# Designing a minibinder against the bS18 alanine acetyltransferase

How does a small protein cover a surface where acids, bases and aromatic rings lie side by side? Covering a greasy patch is usually favorable, but covering a charge strips away its water, a cost that a well-placed partner has to repay. That is the problem posed by this site on [ribosomal protein bS18]-alanine N-acetyltransferase from Gammaproteobacteria.

Target sequence: MLSTRQAKVADLPTIVANEQAAYPFPWSEAMLRDSLSSQYLFWAVCSAEQQLVGHLIAQPVLDECHLLNVCLHPKVQGNGYGRALLEQWLQWSQSAGCTHLWLEVRQSNIVAERLYRSLGFQRQALRKNYYQAGPLREDGWVMSKHLDAVI

The starting design is a 93-residue minibinder that meets the target with a beta sheet, nearby loops and a C-terminal tail.

Starting sequence: GMSEKLRKLAEEVKEELEKALSESDEDYDILTFEDDDIVMFFIYDEDNDNIARVYVNEKGVNLVVIPGYRDLFEELVKRFGAIVQILGPQPKQ

Predicted starting complex, target first:
Amino acid sequence: MLSTRQAKVADLPTIVANEQAAYPFPWSEAMLRDSLSSQYLFWAVCSAEQQLVGHLIAQPVLDECHLLNVCLHPKVQGNGYGRALLEQWLQWSQSAGCTHLWLEVRQSNIVAERLYRSLGFQRQALRKNYYQAGPLREDGWVMSKHLDAVI
Amino acid sequence: GMSEKLRKLAEEVKEELEKALSESDEDYDILTFEDDDIVMFFIYDEDNDNIARVYVNEKGVNLVVIPGYRDLFEELVKRFGAIVQILGPQPKQ
Repeated sequence: MLSTRQAKVADLPTIVANEQAAYPFPWSEAMLRDSLSSQYLFWAVCSAEQQLVGHLIAQPVLDECHLLNVCLHPKVQGNGYGRALLEQWLQWSQSAGCTHLWLEVRQSNIVAERLYRSLGFQRQALRKNYYQAGPLREDGWVMSKHLDAVI
Repeated sequence: GMSEKLRKLAEEVKEELEKALSESDEDYDILTFEDDDIVMFFIYDEDNDNIARVYVNEKGVNLVVIPGYRDLFEELVKRFGAIVQILGPQPKQ
């Protein structure tokens, strides 16, 4: 249903808008633009109607990959698309030779944390005050998944 | 399990890492993660920002570091011949 492709500079206005629609503490345009550099995996996520409805940003390092940002516009949330997008990233990571995947998630983001656990991620550590939450800070889970070698 | 060679290398890397961080006026925290074929150290500053990651396997040492913190690890890089990469933006949503 959803498709992915390499993000490009022309996508940025829509990526920025999707980020702002999805998150109370969105990445800035500058951060999103910097993520177009070659050290990142940066996918544009498109609907069947070819509308850009989300994005995924990860950083491969050696045989590790760190999920940095995953975003779906609210209008497409709640339909299993987040799981499908993450499954595509898992497949990509395995094909790229990654053996460990890493991410951080706000402790209060129970929905995302539960989704990551359902995909085989495990809590590794709790980082106190890791996330900014306006004038306050919030704890975050460091989570990881081991990928077995295939063939 | 983890090979004795990897365990010994990781212990030496951790010692050098602790030495490097202790020479700074700022306090750092190290989170250690181990698997059969890799040991990783995630380094956090006083604001709990992840400023560096150190990866150790039997082939060697890799450092991923925010540019402003690279000099803090210069002796670790020299001692272990570490390959250095930039730690990308880490905004926390």

All structures and binding effects described here are computed, not measured. Each mutant is made from, and compared with, the best design so far, called the template. Mutations always refer to the binder.

1. What does p.Asn62Glu do in the binder's fourth strand? Predicted binding is about the same, so the starting design remains the template. Asparagine and glutamate both rest against target Leu62, and the new charge finds no salt bridge. The binder's tail picks up contacts with target Gln59, His66 and Leu68, without a clear benefit.

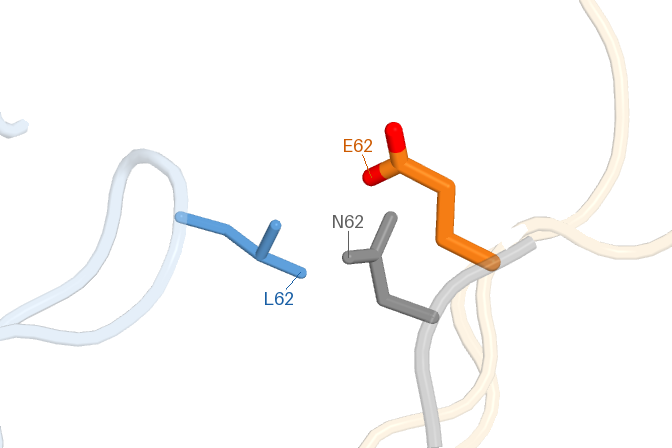
Mutation p.Asn62Glu beside target Leu62, with the old side chain gray, the new one orange and the target blue. Each close-up shows one of several predicted models, with close polar atoms joined by dashes; the text goes by what most predictions agree on, which may be fewer bonds.

2. What happens when p.Tyr44Ser in the second strand joins p.Gln90Leu and p.Pro91Trp in the tail? The mutant is predicted to bind about as tightly as the template and is not kept. Binder Tyr44 lies against target Arg127 and Tyr130, whereas serine only grazes the arginine. Binder Leu90 has no steady partner, and Trp91, despite its size, makes less contact than proline with target Trp27 and Met31. New contacts elsewhere, including binder Ile38 against target His100, may offset the losses.

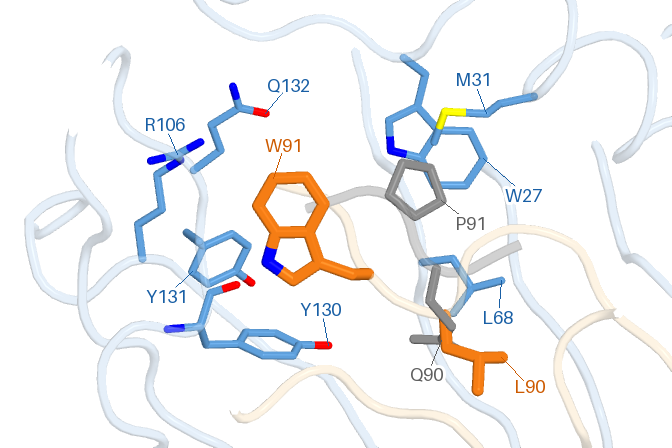
Mutations p.Pro91Trp and p.Gln90Leu, with target residues including Trp27, Met31 and Leu68.

3. How do p.Asp29Tyr and p.Gln85Ile, in the first and fifth strands, fare together? This pair is predicted to bind more weakly and is dropped. In the template, binder Asp29 forms a salt bridge with target Arg127, while binder Gln85 brushes target Val61 and Leu62. Losing the charge pair is a plausible cause, but the mutant cannot be placed reliably on the target, and neither mutation is tested alone.

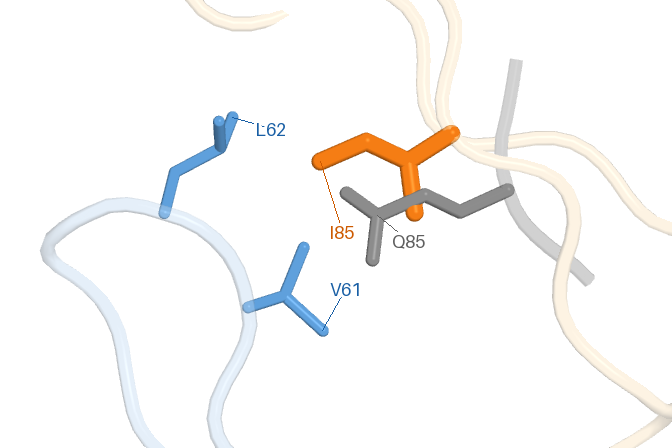
Mutation p.Gln85Ile with target Val61 and Leu62.

4. What about p.Phe33Trp and p.Tyr55Ser in the sheet, with p.Gln93Phe at the tail's tip? Predicted binding is far weaker, and the template stays. Binder Phe33 normally sits against target Trp102, Gln124 and Ala125. Binder Tyr55 covers target Val61, Leu62 and Glu64 and hydrogen-bonds to target His66, while binder Gln93 hydrogen-bonds to target Glu19. Disturbing three well-connected positions at once may be too much, although the new arrangement is uncertain.

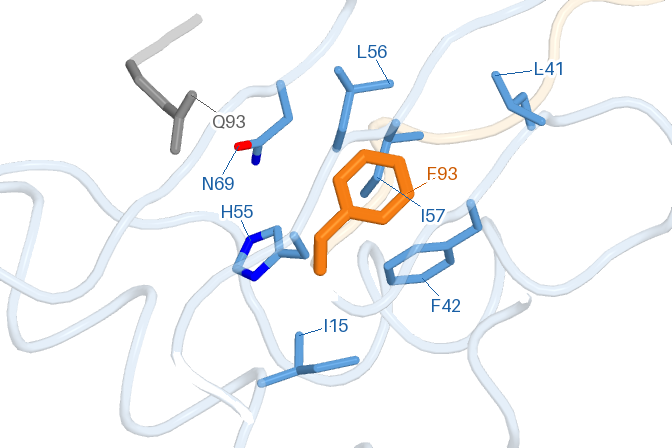
Mutation p.Gln93Phe, with the mutant laid onto the template's pose and target residues including Ile15, Leu56 and Asn69.

5. What comes of combining p.Leu31Trp and p.Ile38Gln in the sheet with p.Pro89Trp in the tail? The result is predicted to bind more weakly and is set aside. Binder Leu31 leans on target Arg127 in the template, while binder Ile38 and Pro89 only skim the surface. The bulky tryptophans might be hard to accommodate, but without a dependable model of the complex that remains a guess.

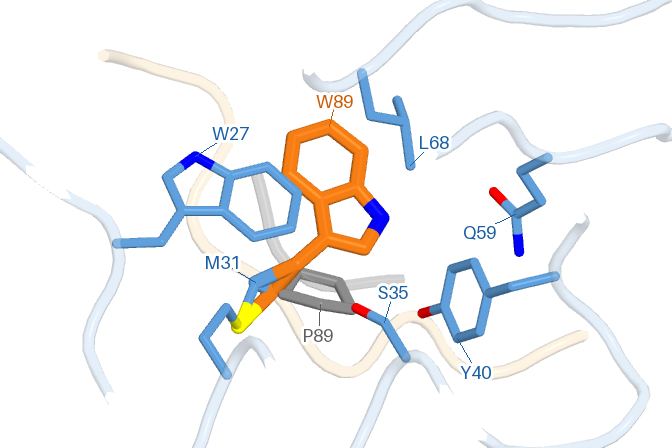
Mutation p.Pro89Trp, with target residues including Ser35, Tyr40 and Leu68.

6. How does the sheet respond to p.Leu31Lys and p.Tyr44Met? The mutant is predicted to bind far more weakly, so neither is kept. Both original residues touch target Arg127, and where their replacements sit is unclear. Lysine would bring a positive charge near that arginine, which suggests repulsion. The tolerance of serine at binder position 44 in mutant 2 also casts suspicion on the lysine, without isolating it.

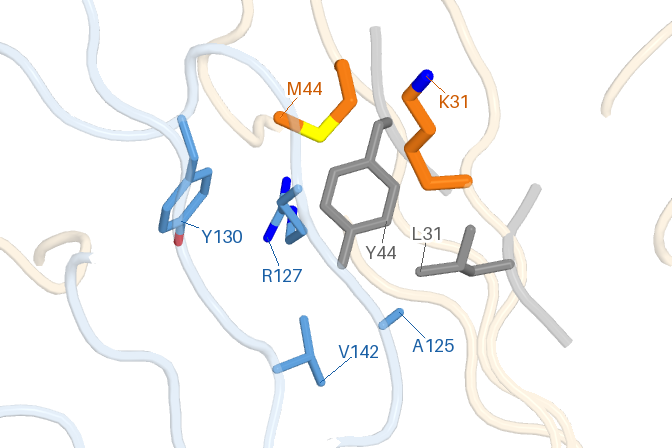
Mutations p.Tyr44Met and p.Leu31Lys with target Ala125, Arg127, Tyr130 and Val142.

7. What is the effect of p.Ile86Val in the fifth strand? Modelled binding hardly moves, and the template keeps its isoleucine. Both versions make a backbone hydrogen bond with target Gln59, which is probably why trimming one carbon from the side chain matters so little.

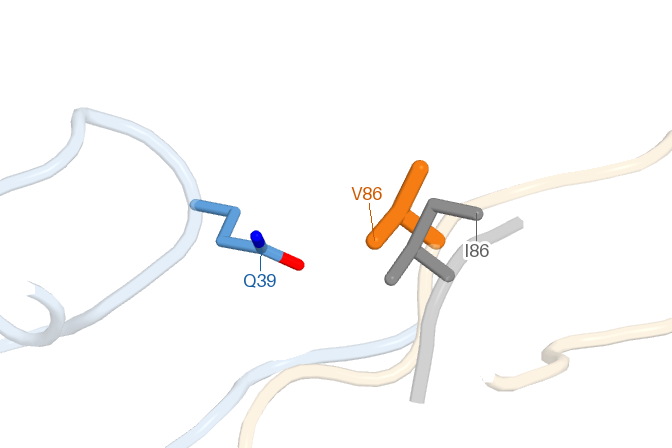
Mutation p.Ile86Val with target Gln39.

8. What if p.Asn62Glu is paired with p.Gly88Pro in the tail? The prediction is essentially level with the template, which is retained. Binder Glu62 touches target Val61 as well as Leu62. Proline settles against target Tyr40, which glycine scarcely reaches, yet the added contact brings no clear gain.

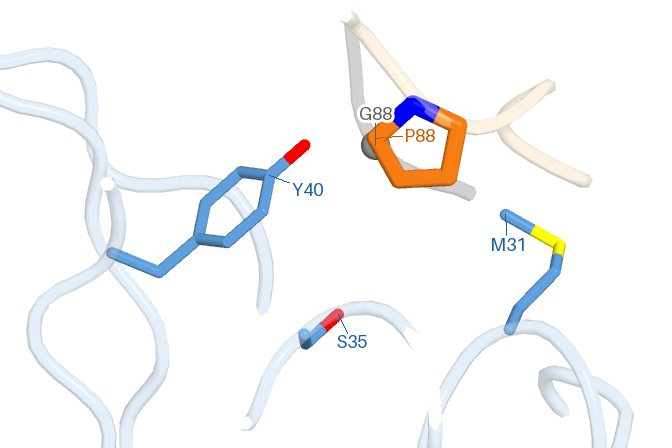
Mutation p.Gly88Pro near target Met31, Ser35 and Tyr40, with the old binder laid onto the new pose.

9. Where do p.Asp29Glu and p.Phe33Tyr in the first strand, plus p.Asp37Ser in the following loop, leave the design? Its predicted affinity is roughly unchanged, and none is carried forward. Binder Glu29 preserves the salt bridge to target Arg127, and binder Tyr33 still lies against target Trp102 and Gln124. Serine, like the aspartate it replaces, only brushes target His100. The main chemistry appears to survive.

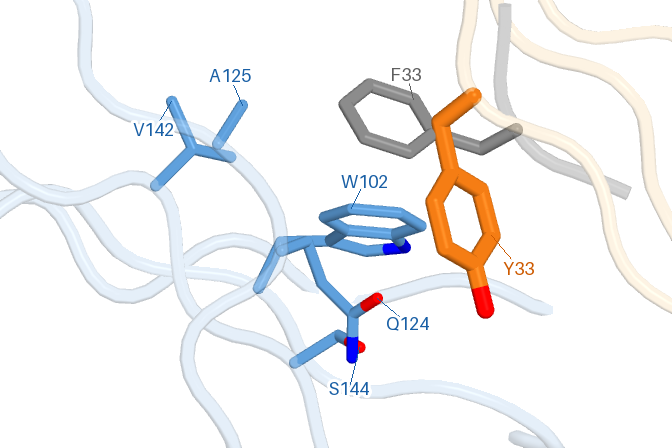
Mutation p.Phe33Tyr, with target residues including Trp102, Gln124 and Ala125.

10. What follows from p.Met40Phe and p.Arg53Ser in the sheet, with p.Asn48Ser in a loop? Weaker binding is predicted, and the template stands. Binder Met40 ordinarily contacts target Glu64 and Trp102. Binder Asn48 hydrogen-bonds to target Arg127 and the Lys128 backbone, and binder Arg53 to target His66. The short serines may not reach these partners, but the mutant's placement is too uncertain to assign blame.

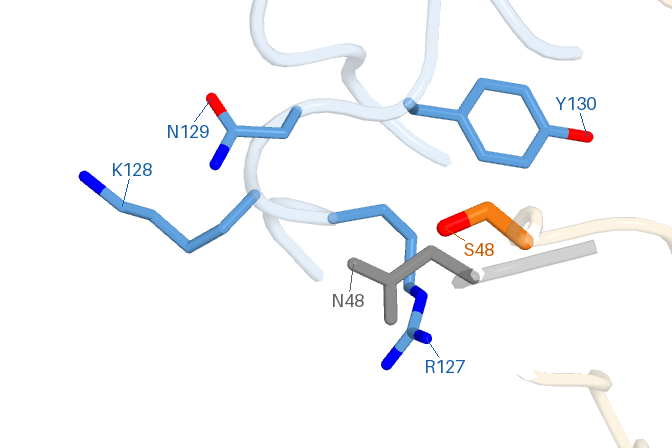
Mutation p.Asn48Ser with target Arg127, Lys128, Asn129 and Tyr130.

11. How do p.Leu31Asp in the first strand and p.Gly88Ala in the tail perform? This mutant is predicted to bind more tightly and becomes the template. Aspartate keeps leucine's contact with target Arg127 and adds a salt bridge, while alanine gives the tail a methyl group to set against target Tyr40. Either could contribute. A preference for acid at binder position 31 would fit the weaker predictions for the mutants carrying tryptophan or lysine there.

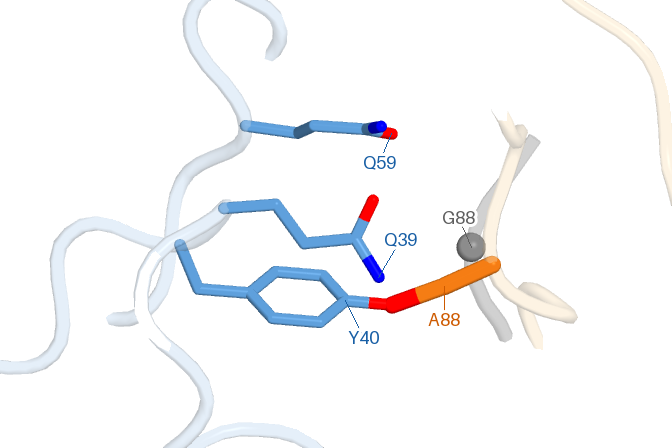
Mutation p.Gly88Ala with target Gln39, Tyr40 and Gln59.

12. What does p.Met40Arg do in the second strand? With this mutation alone, the design is predicted to bind far more tightly, and it takes over as the template. Methionine rests on target Trp102. Arginine keeps that contact and adds a salt bridge to target Glu64 and a hydrogen bond to target His100. Its long stem and charged tip seem well matched to a spot where an aromatic ring adjoins an acid.

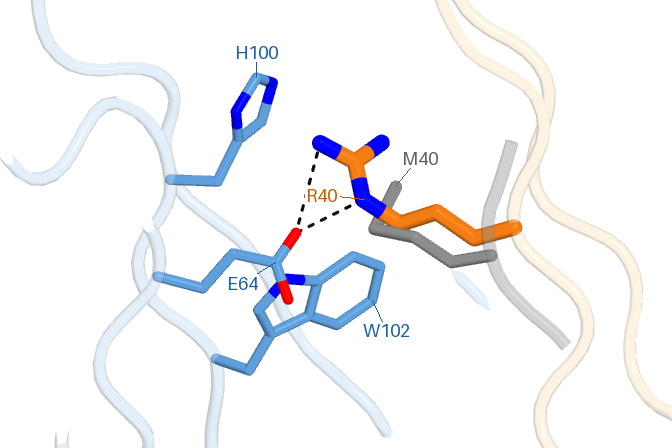
Mutation p.Met40Arg with target Glu64, His100 and Trp102.

13. What happens with p.Asn50Lys in a loop, p.Arg53Ile in the third strand and p.Arg70Lys in the second helix? Predicted binding tightens, and all three enter the template. Binder Lys50 forms a salt bridge with target Glu104, where asparagine has no lasting contact. Binder Ile53 gives up arginine's hydrogen bond to target His66, which now bonds to binder Gln90. Binder position 70 has no steady partner in either form. The new charge pair is a likely contributor, though it is not tested separately.

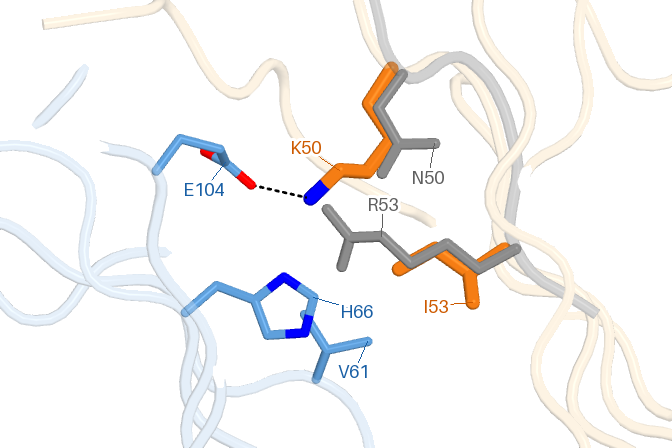
Mutations p.Arg53Ile and p.Asn50Lys with target Val61, His66 and Glu104.

14. How does the design take p.Asp29Tyr and p.Arg40Glu in the sheet, with p.Pro89Phe in the tail? It is predicted to bind far more weakly, and the mutations are discarded. Binder Glu40 still touches target Trp102 but now faces target Glu64 with a like charge. Binder Tyr29 loses the salt bridge to target Arg127, and binder Phe89 trades a backbone hydrogen bond with target Tyr40 for contact with target Leu68. The two broken charge pairs probably outweigh the new packing.

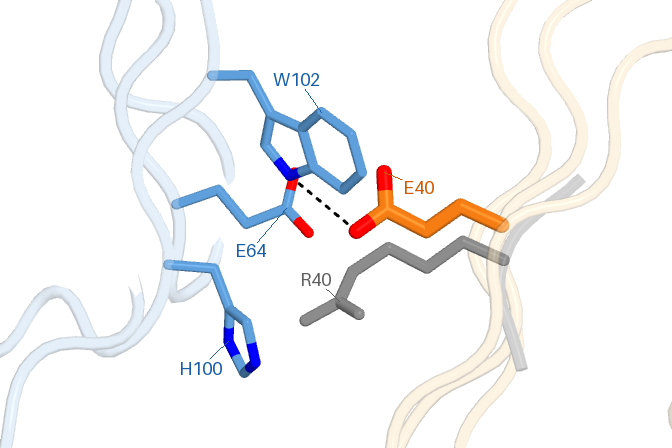
Mutation p.Arg40Glu with target Glu64, His100 and Trp102.

15. What do p.Asp29Glu, p.Arg40Glu and p.Phe42Ile, all in the sheet, do together? Predicted binding falls steeply, leaving the template in place. Binder Glu29 holds the bridge to target Arg127, but binder Glu40 again sits near target Glu64, and both it and binder Ile42 lose contact with target Trp102. Mutants 14 and 15 share the charge reversal, which points to repulsion, although removing the phenylalanine ring may add to the cost.

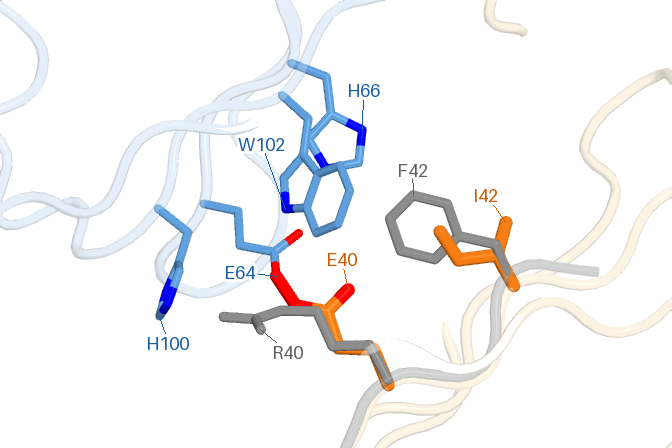
Mutations p.Arg40Glu and p.Phe42Ile with target Glu64, His66, His100 and Trp102.

The best design overall is mutant 13, which carries p.Leu31Asp, p.Met40Arg, p.Asn50Lys, p.Arg53Ile, p.Arg70Lys and p.Gly88Ala. It is predicted to bind far more tightly than the starting design, and its interface is modelled with confidence.

Final sequence: GMSEKLRKLAEEVKEELEKALSESDEDYDIDTFEDDDIVRFFIYDEDNDKIAIVYVNEKGVNLVVIPGYKDLFEELVKRFGAIVQILAPQPKQ

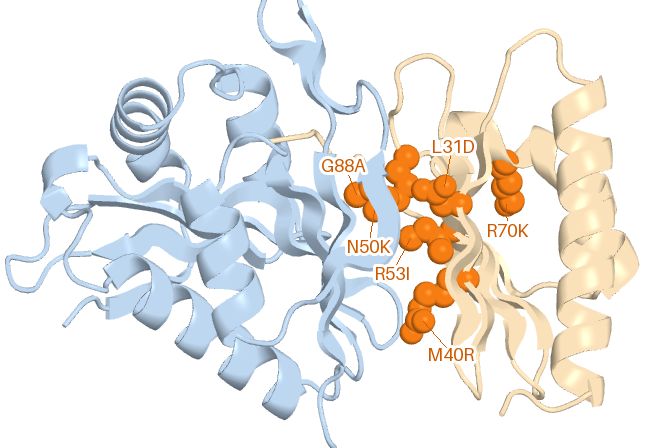
The whole final complex, with the target pale blue, the binder pale orange and side chains that differ from the start as orange spheres.

So what does this target want from a binder? The predictions favor matched charges arranged around aromatic packing. The clearest case is arginine at binder position 40, which engages target Glu64, His100 and Trp102 at once. Acids at binder positions 29 and 31 pair with target Arg127, and lysine at binder position 50 pairs with target Glu104, though support for these comes from combined mutations.

For packing, the favored design keeps rings at binder positions 33 and 42 against target Trp102, and binder Tyr55 across target Val61, Leu62 and Glu64. Binder Asn48 and Gln93 supply amides that hydrogen-bond to target Arg127 and Glu19, respectively. In the tail, the binder's compact Ala88 meets target Tyr40, and its Pro91 meets target Trp27 and Met31.

The predictions disfavor combinations that put an acid beside target Glu64, put a base at binder position 31, remove the acid at binder position 29, or replace several hydrogen-bonding side chains together. They also give no reason to add bulk for its own sake, since no mutant that introduces an aromatic residue is predicted to bind more tightly.